User: The target is the Synechocystis thylakoid-associated protein slr0729: MTSTTPEIEALAADIGEQIAIDVAKWNLFLAEAHLHIPLAERVYPLLEKDELGRAGVEAALKDLSVAIGGGKVNISLLDALSSTMVNRLLTLLEEYQSKNF

The starting minibinder is: SPELRERTEEYFEDLEDLMEEFEEEGGFDDGEIREVLEKIDERIDEYSEENRKKIEKALEALFGLLENRPETPDEEVYGDIMILRNIFEKILNN

Predicted complex (target, then binder):
Amino acid sequence: MTSTTPEIEALAADIGEQIAIDVAKWNLFLAEAHLHIPLAERVYPLLEKDELGRAGVEAALKDLSVAIGGGKVNISLLDALSSTMVNRLLTLLEEYQSKNF
Amino acid sequence: SPELRERTEEYFEDLEDLMEEFEEEGGFDDGEIREVLEKIDERIDEYSEENRKKIEKALEALFGLLENRPETPDEEVYGDIMILRNIFEKILNN
């Protein structure tokens, strides 16, 4: 249930430190939202299969849910993130792939 | 359409103005937030079904938070305003 490989954990740490839903006054990084490991698990196969692209990353983000409205309403992580953060995630993943594959 | 794009730019700017006022003044005027949300809600049917659903969820969240004030802390309101702003930002960049 929570078994992850060291490689997925390393990617998750990078994602969790660099991608935030809220970067203004109350930064909410994905590690703090507990979304970094689930996101890493979904995007890591894209890196392994050399299938990394915007569409696949957006599909992974759409598959994850964020609670808003004090927990009463759910939206996708894709909808919650700014374009800047989605682009930063793409760059992060491209760099990770280049360095580790 | 050009008209919808222009209104979307206005909504984006209104939301950023709310966030900026909070950062400068340390609090929200709930009436100002509600006015912006109602303005968006009034013409929400002009958006595609996909975008309308995203906007509706953020509006539902924010109206709900406002109804629970002052118990709802400012940071939850700020975070949900930012998410609605992000939704419009992505509409404008697409």
């Amino acid at each position: 249930m929570t078994s992850t490989t060291p490689e997925i954990e390393a990617l998750a740490a990078d994602i969790g430190e660099q991608i935030a839903i809220d970067v203004a006054k109350w930064n909410l990084f994905l590690a703090e939202a507990h979304l970094h490991i689930p996101l890493a698990e979904r995007v890591y196969p894209l890196l392994e299969k050399d299938e990394l692209g915007r569409a696949g990353v957006e599909a992974a983000l759409k598959d994850l849910s964020v609670a808003i409205g004090g927990g009463k309403v759910n939206i996708s992580l894709l909808d919650a993130l700014s374009s800047t953060m989605v682009n930063r995630l793409l760059t992060l993943l491209e760099e990770y792939q280049s360095k580790n594959f | 359409s050009p008209e919808l794009r222009e209104r979307t730019e206005e909504y984006f700017e209104d939301l950023e103005d709310l966030m900026e006022e909070f950062e400068e003044e340390g609090g929200f005027d709930d009436g100002e937030i509600r006015e912006v949300l109602e303005k968006i809600d009034e013409r929400i049917d002009e958006y595609s079904e996909e975008n309308r659903k995203k906007i509706e969820k953020a509006l539902e969240a924010l109206f709900g938070l406002l109804e629970n004030r002052p118990e709802t802390p400012d940071e939850e309101v700020y975070g949900d305003i930012m998410i609605l702003r992000n939704i419009f930002e992505k509409i404008l960049n697409n």

Where do they meet?

Expert: Binder helices 3 and 4 cover the target's strand residues Ile68, Val73 and Ile75 and its Asp79–Ser83 stretch. Helices 1 and 4 meet the target loop around Trp26. All structures and binding outcomes here are computed, not measured.

User: Should the binder variant p.Phe22Tyr/p.Leu65Ala/p.Tyr78Ile bind worse than the start?

Expert: Yes, it is predicted to bind far worse and is dropped. The original side chains rest on target Lys25, Gly69 and Ala24, respectively. The variant cannot be placed reliably, so the responsible mutation is unclear.

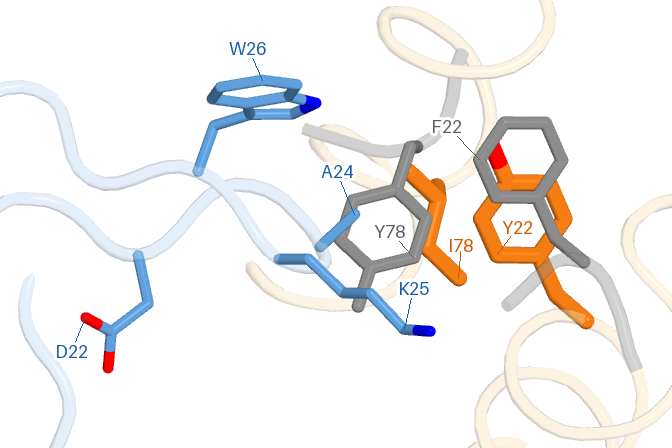
Binder p.Tyr78Ile/p.Phe22Tyr, with old side chains gray and new ones orange, beside target Asp22, Ala24, Lys25 and Trp26 in blue. Here and below, any dashes link polar atoms that lie close in one sampled model; the text goes by what most predictions agree on, which may be fewer bonds.

User: True or false: p.Pro2Ser/p.Gly27Glu/p.Pro73Glu/p.Gly79Ile changes binding very little.

Expert: False; predicted binding improves, and this becomes the working design. Ile79 in binder helix 4 grazes target Leu28, while binder Tyr78 shifts from target Ala24 to Lys25. The other mutated positions make no lasting contact. Replacing glycine may steady the helix and add nonpolar surface, but no mutation is tested alone.

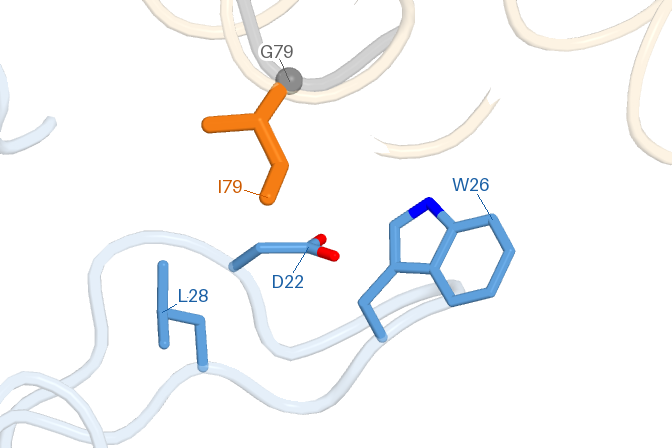
Binder p.Gly79Ile with target Asp22, Trp26 and Leu28.

User: Does p.Lys57Tyr/p.Tyr78Glu/p.Ile79Tyr make the association less stable?

Expert: Yes, the modelled association weakens, so the working design stays. Binder Tyr57 keeps lysine's packing but loses its hydrogen bond to the target Asn74 backbone. Binder Glu78 and Tyr79 reach target Val23, while positions 22, 75 and 78 all leave target Trp26. The new packing apparently fails to compensate.

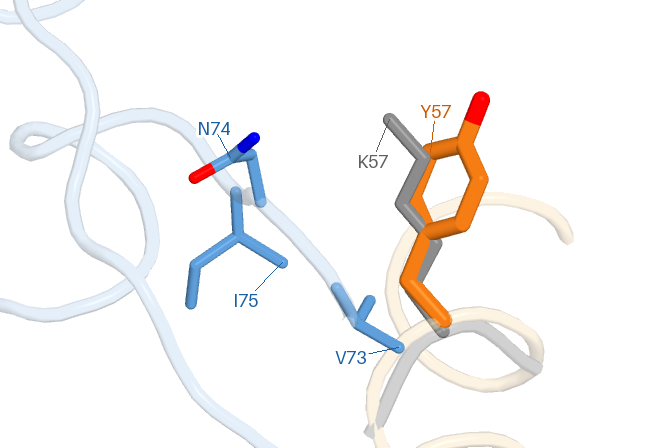
Binder p.Lys57Tyr with target Val73, Asn74 and Ile75.

User: Should p.Ala61Gly/p.Ile87Met bind worse than the working design?

Expert: No, predicted binding is about the same, and it is not adopted. Without its methyl group, binder position 61 loses target Ile68, while the longer Met87 reaches target Ile75. Losses and gains may cancel.

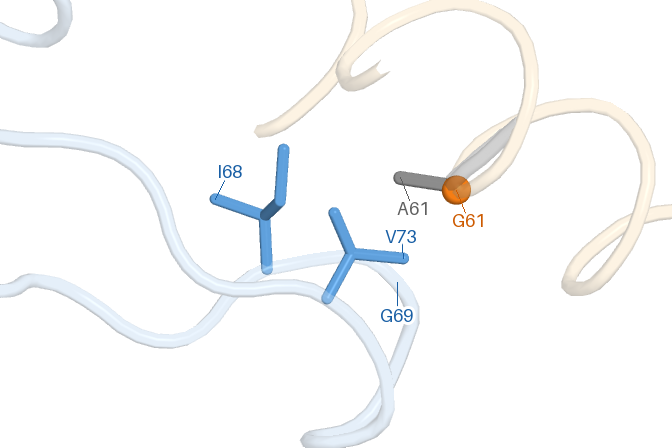
Binder p.Ala61Gly with target Ile68, Gly69 and Val73.

User: True or false: p.Lys54Leu/p.Leu65Thr/p.Ile83Met makes little difference.

Expert: False; computed binding deteriorates sharply, and the variant is discarded. Leucine cannot keep binder Lys54's salt bridge to target Asp79. The other mutations may disturb packing, Leu65's on target Gly69 and Ile83's on target Ile21, Ile75 and Ala80, though no dependable complex emerges to confirm this.

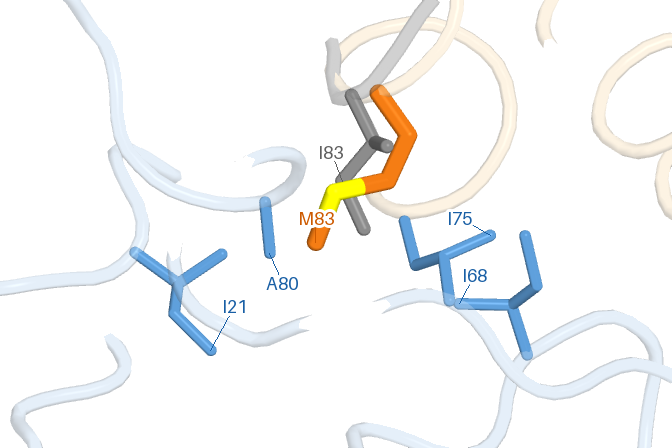
Binder p.Ile83Met with target Ile21, Ile68, Ile75 and Ala80.

User: Does p.Phe12Lys/p.Phe22Tyr/p.Glu27Gly destabilize the association?

Expert: Yes, greatly in the prediction, so none is kept. Of these binder residues, only Phe22 touches the target beforehand, at Lys25 and Trp26, and the new arrangement is uncertain. Both Tyr22 variants fare badly, hinting that the hydroxyl is unwelcome, although a charge at position 12 could also upset the binder's fold.

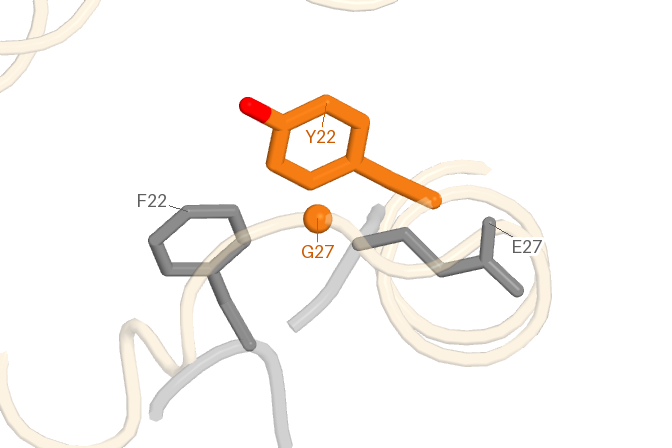
Binder p.Phe22Tyr/p.Glu27Gly, with the old binder laid onto the new pose and no target residue close enough to draw.

User: Should we expect weaker binding from p.Lys54Asn/p.Lys57Val/p.Glu89Ser?

Expert: Yes, far weaker binding is predicted, and the working design stands. The original long side chains supply the salt bridge to target Asp79 and hydrogen bonds to target Asn74 and Ser83. Shorter, uncharged replacements probably cannot maintain these links, but their placement is unresolved.

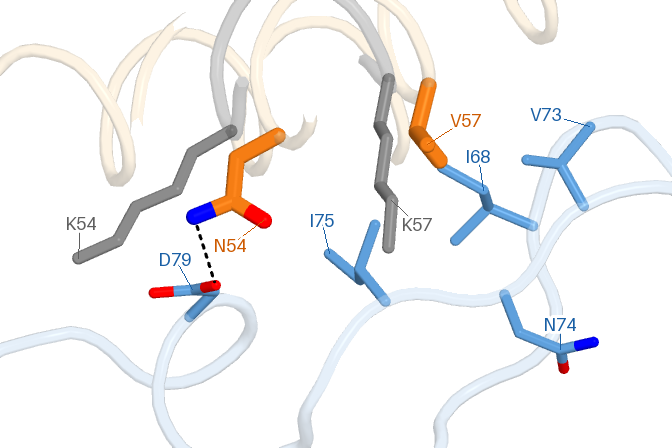
Binder p.Lys57Val/p.Lys54Asn with target Val73, Asn74, Ile75 and Asp79.

User: True or false: p.Lys57Glu/p.Glu75Pro/p.Asp80Glu leaves binding much the same.

Expert: False; predicted binding falls steeply, so it is set aside. Beforehand, binder Lys57 and Asp80 bond to the target backbone at Asn74 and Gly69, and binder Glu75 lies against target Trp26. Glutamate cannot donate lysine's hydrogen bond, and proline may distort helix 4. Without a trustworthy structure, these explanations remain guesses.

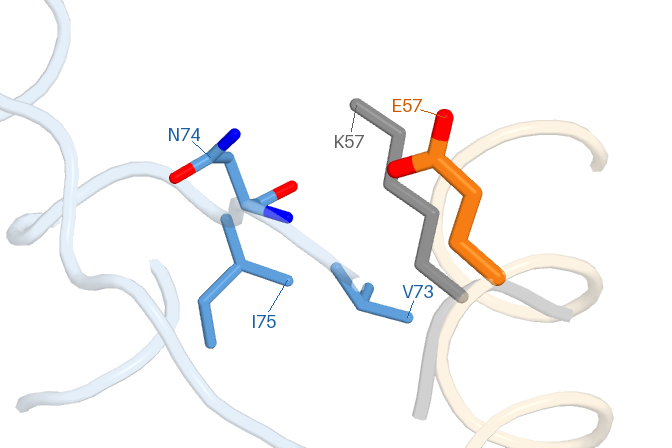
Binder p.Lys57Glu with target Val73, Asn74 and Ile75.

User: Does p.Glu13Tyr/p.Tyr47Phe/p.Pro70Glu make the complex less stable?

Expert: No, it is computed to be slightly more stable and becomes the working design. These positions, in binder helix 1 and the loops, have no persistent target contact before or after, so contacts do not explain the gain.

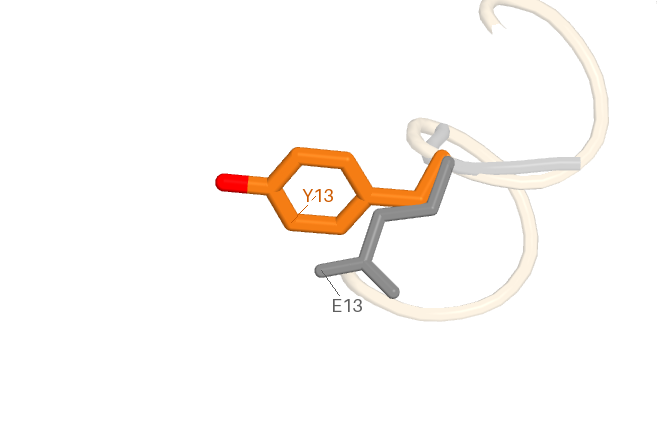
Binder p.Glu13Tyr, with no target residue near enough to show.

User: Should p.Met19Leu/p.Ile44Val bind worse than that design?

Expert: No, it is expected to bind better, and both mutations carry forward. Neither position, in binder helices 1 and 2, steadily touches the target in either form. Elsewhere, binder Tyr78, Ile79 and Asp80 gain packing against target Asp22, Leu28 and Ile68, respectively, while binder Met82 loses target Ile21. These conservative hydrophobic swaps may adjust how helix 4 sits.

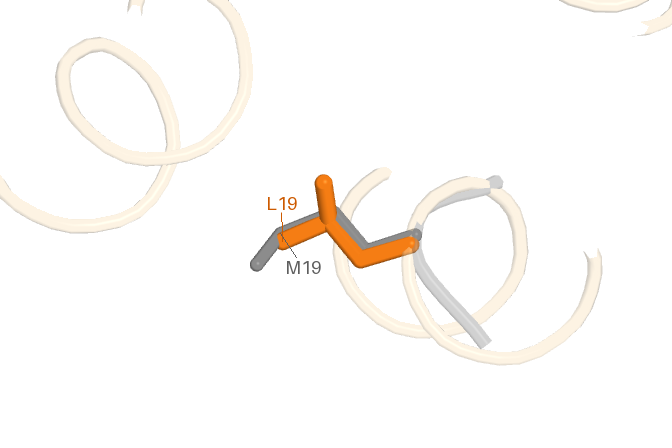
Binder p.Met19Leu, with no target residue within drawing range.

User: True or false: p.Glu60Asp/p.Tyr78Leu/p.Ile79Lys/p.Asp80Glu hardly affects binding.

Expert: False; modelled binding is far worse, and it is dropped. The shorter binder Asp60 no longer reaches target Val73. Binder Leu78 keeps target Trp26 but loses Asp22 and Lys25, and binder Lys79 keeps only target Leu28. Binder Glu80 preserves aspartate's contacts. Reduced packing plausibly outweighs new hydrogen bonds to the target backbone at Lys25 and Gly70.

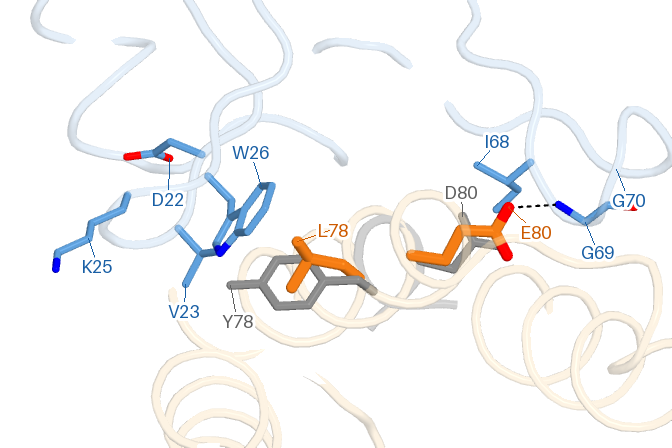
Binder p.Tyr78Leu/p.Asp80Glu with target Asp22, Lys25, Trp26, Ile68 and Gly69.

User: Does p.Lys54Ala/p.Leu65Ala/p.Ile87Met loosen the association?

Expert: Yes, predicted stability drops, leaving the working design unchanged. Binder Ala54 still touches target Asp79 but cannot pair with its charge, and the small Ala65 loses target Gly69. Binder Met87 settles against target Ile75 and Asp79, and binder Glu50 forms a salt bridge with target Lys62, apparently without making up the difference.

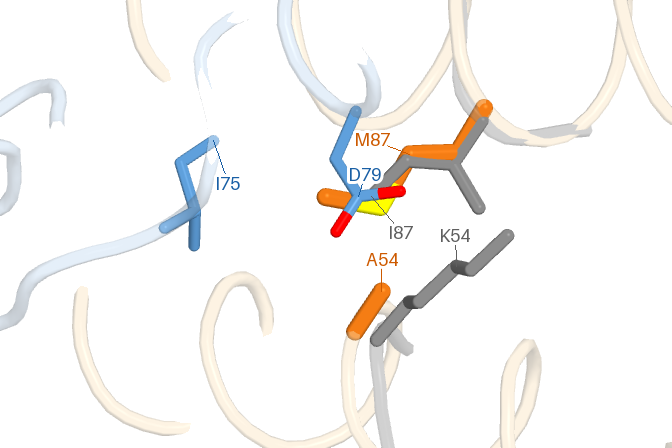
Binder p.Lys54Ala/p.Ile87Met with target Ile75 and Asp79.

User: Should p.Glu27Gly/p.Asn51Asp/p.Ala61Gly/p.Ile87Met bind less well?

Expert: Yes, much less well by prediction, and it is not kept. Binder Ala61 originally meets target Ile68 and Val73, and binder Ile87 brushes target Asp79; the new contacts cannot be read reliably. The earlier variant with just those two mutations is neutral, which points to the noncontacting positions 27 and 51 or to the changed background.

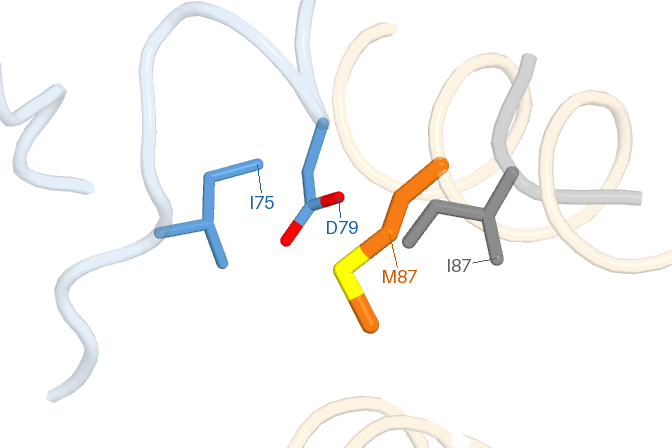
Binder p.Ile87Met with target Ile75 and Asp79.

User: True or false: p.Lys57His/p.Leu65Tyr/p.Asn86Leu has little effect on binding.

Expert: False; predicted binding deteriorates severely, and the working design stays. Leucine's side chain cannot reproduce binder Asn86's hydrogen bond to the target Ala80 backbone. Histidine may fall short of target Asn74, and tyrosine may crowd target Gly69, but there is no credible bound model to check.

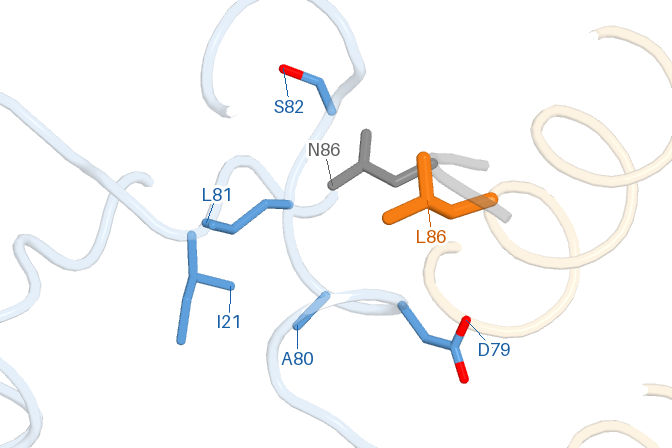
Binder p.Asn86Leu with target Ala80, Leu81 and Ser82.

User: Which design comes out best, and what does this target want?

Expert: The best carries p.Pro2Ser/p.Glu13Tyr/p.Met19Leu/p.Gly27Glu/p.Ile44Val/p.Tyr47Phe/p.Pro70Glu/p.Pro73Glu/p.Gly79Ile. It has a confidently modelled interface and is predicted to bind far better than the start. Its sequence is: SSELRERTEEYFYDLEDLLEEFEEEGEFDDGEIREVLEKIDERVDEFSEENRKKIEKALEALFGLLENREETEDEEVYIDIMILRNIFEKILNN

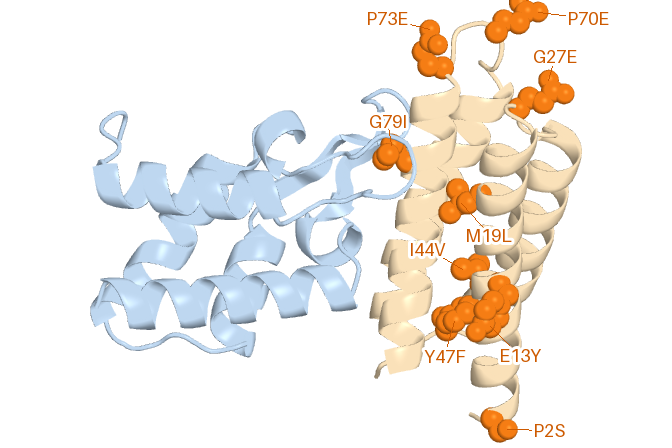
The final complex, with the target pale blue, the binder pale orange and side chains differing from the start as orange spheres.

The predictions favor aromatic Phe22 and Tyr78 and nonpolar Ile79 on the binder, facing the target's Asp22–Leu28 loop. Binder Ala61, Leu65 and Ile83 add hydrophobic packing, while the long Glu60 and Glu75 reach target Val73 and Trp26. They also favor a positive Lys54 opposite target Asp79, with binder Lys57, Asp80, Asn86, Glu89 and Lys90 hydrogen bonding to the target backbone.

Variants that remove these polar links, introduce Tyr22 or replace Tyr78 generally fare worse, though always as combined mutations. The predictions favor preserving this face while exploring conservative changes away from it, like binder Leu19 with Val44.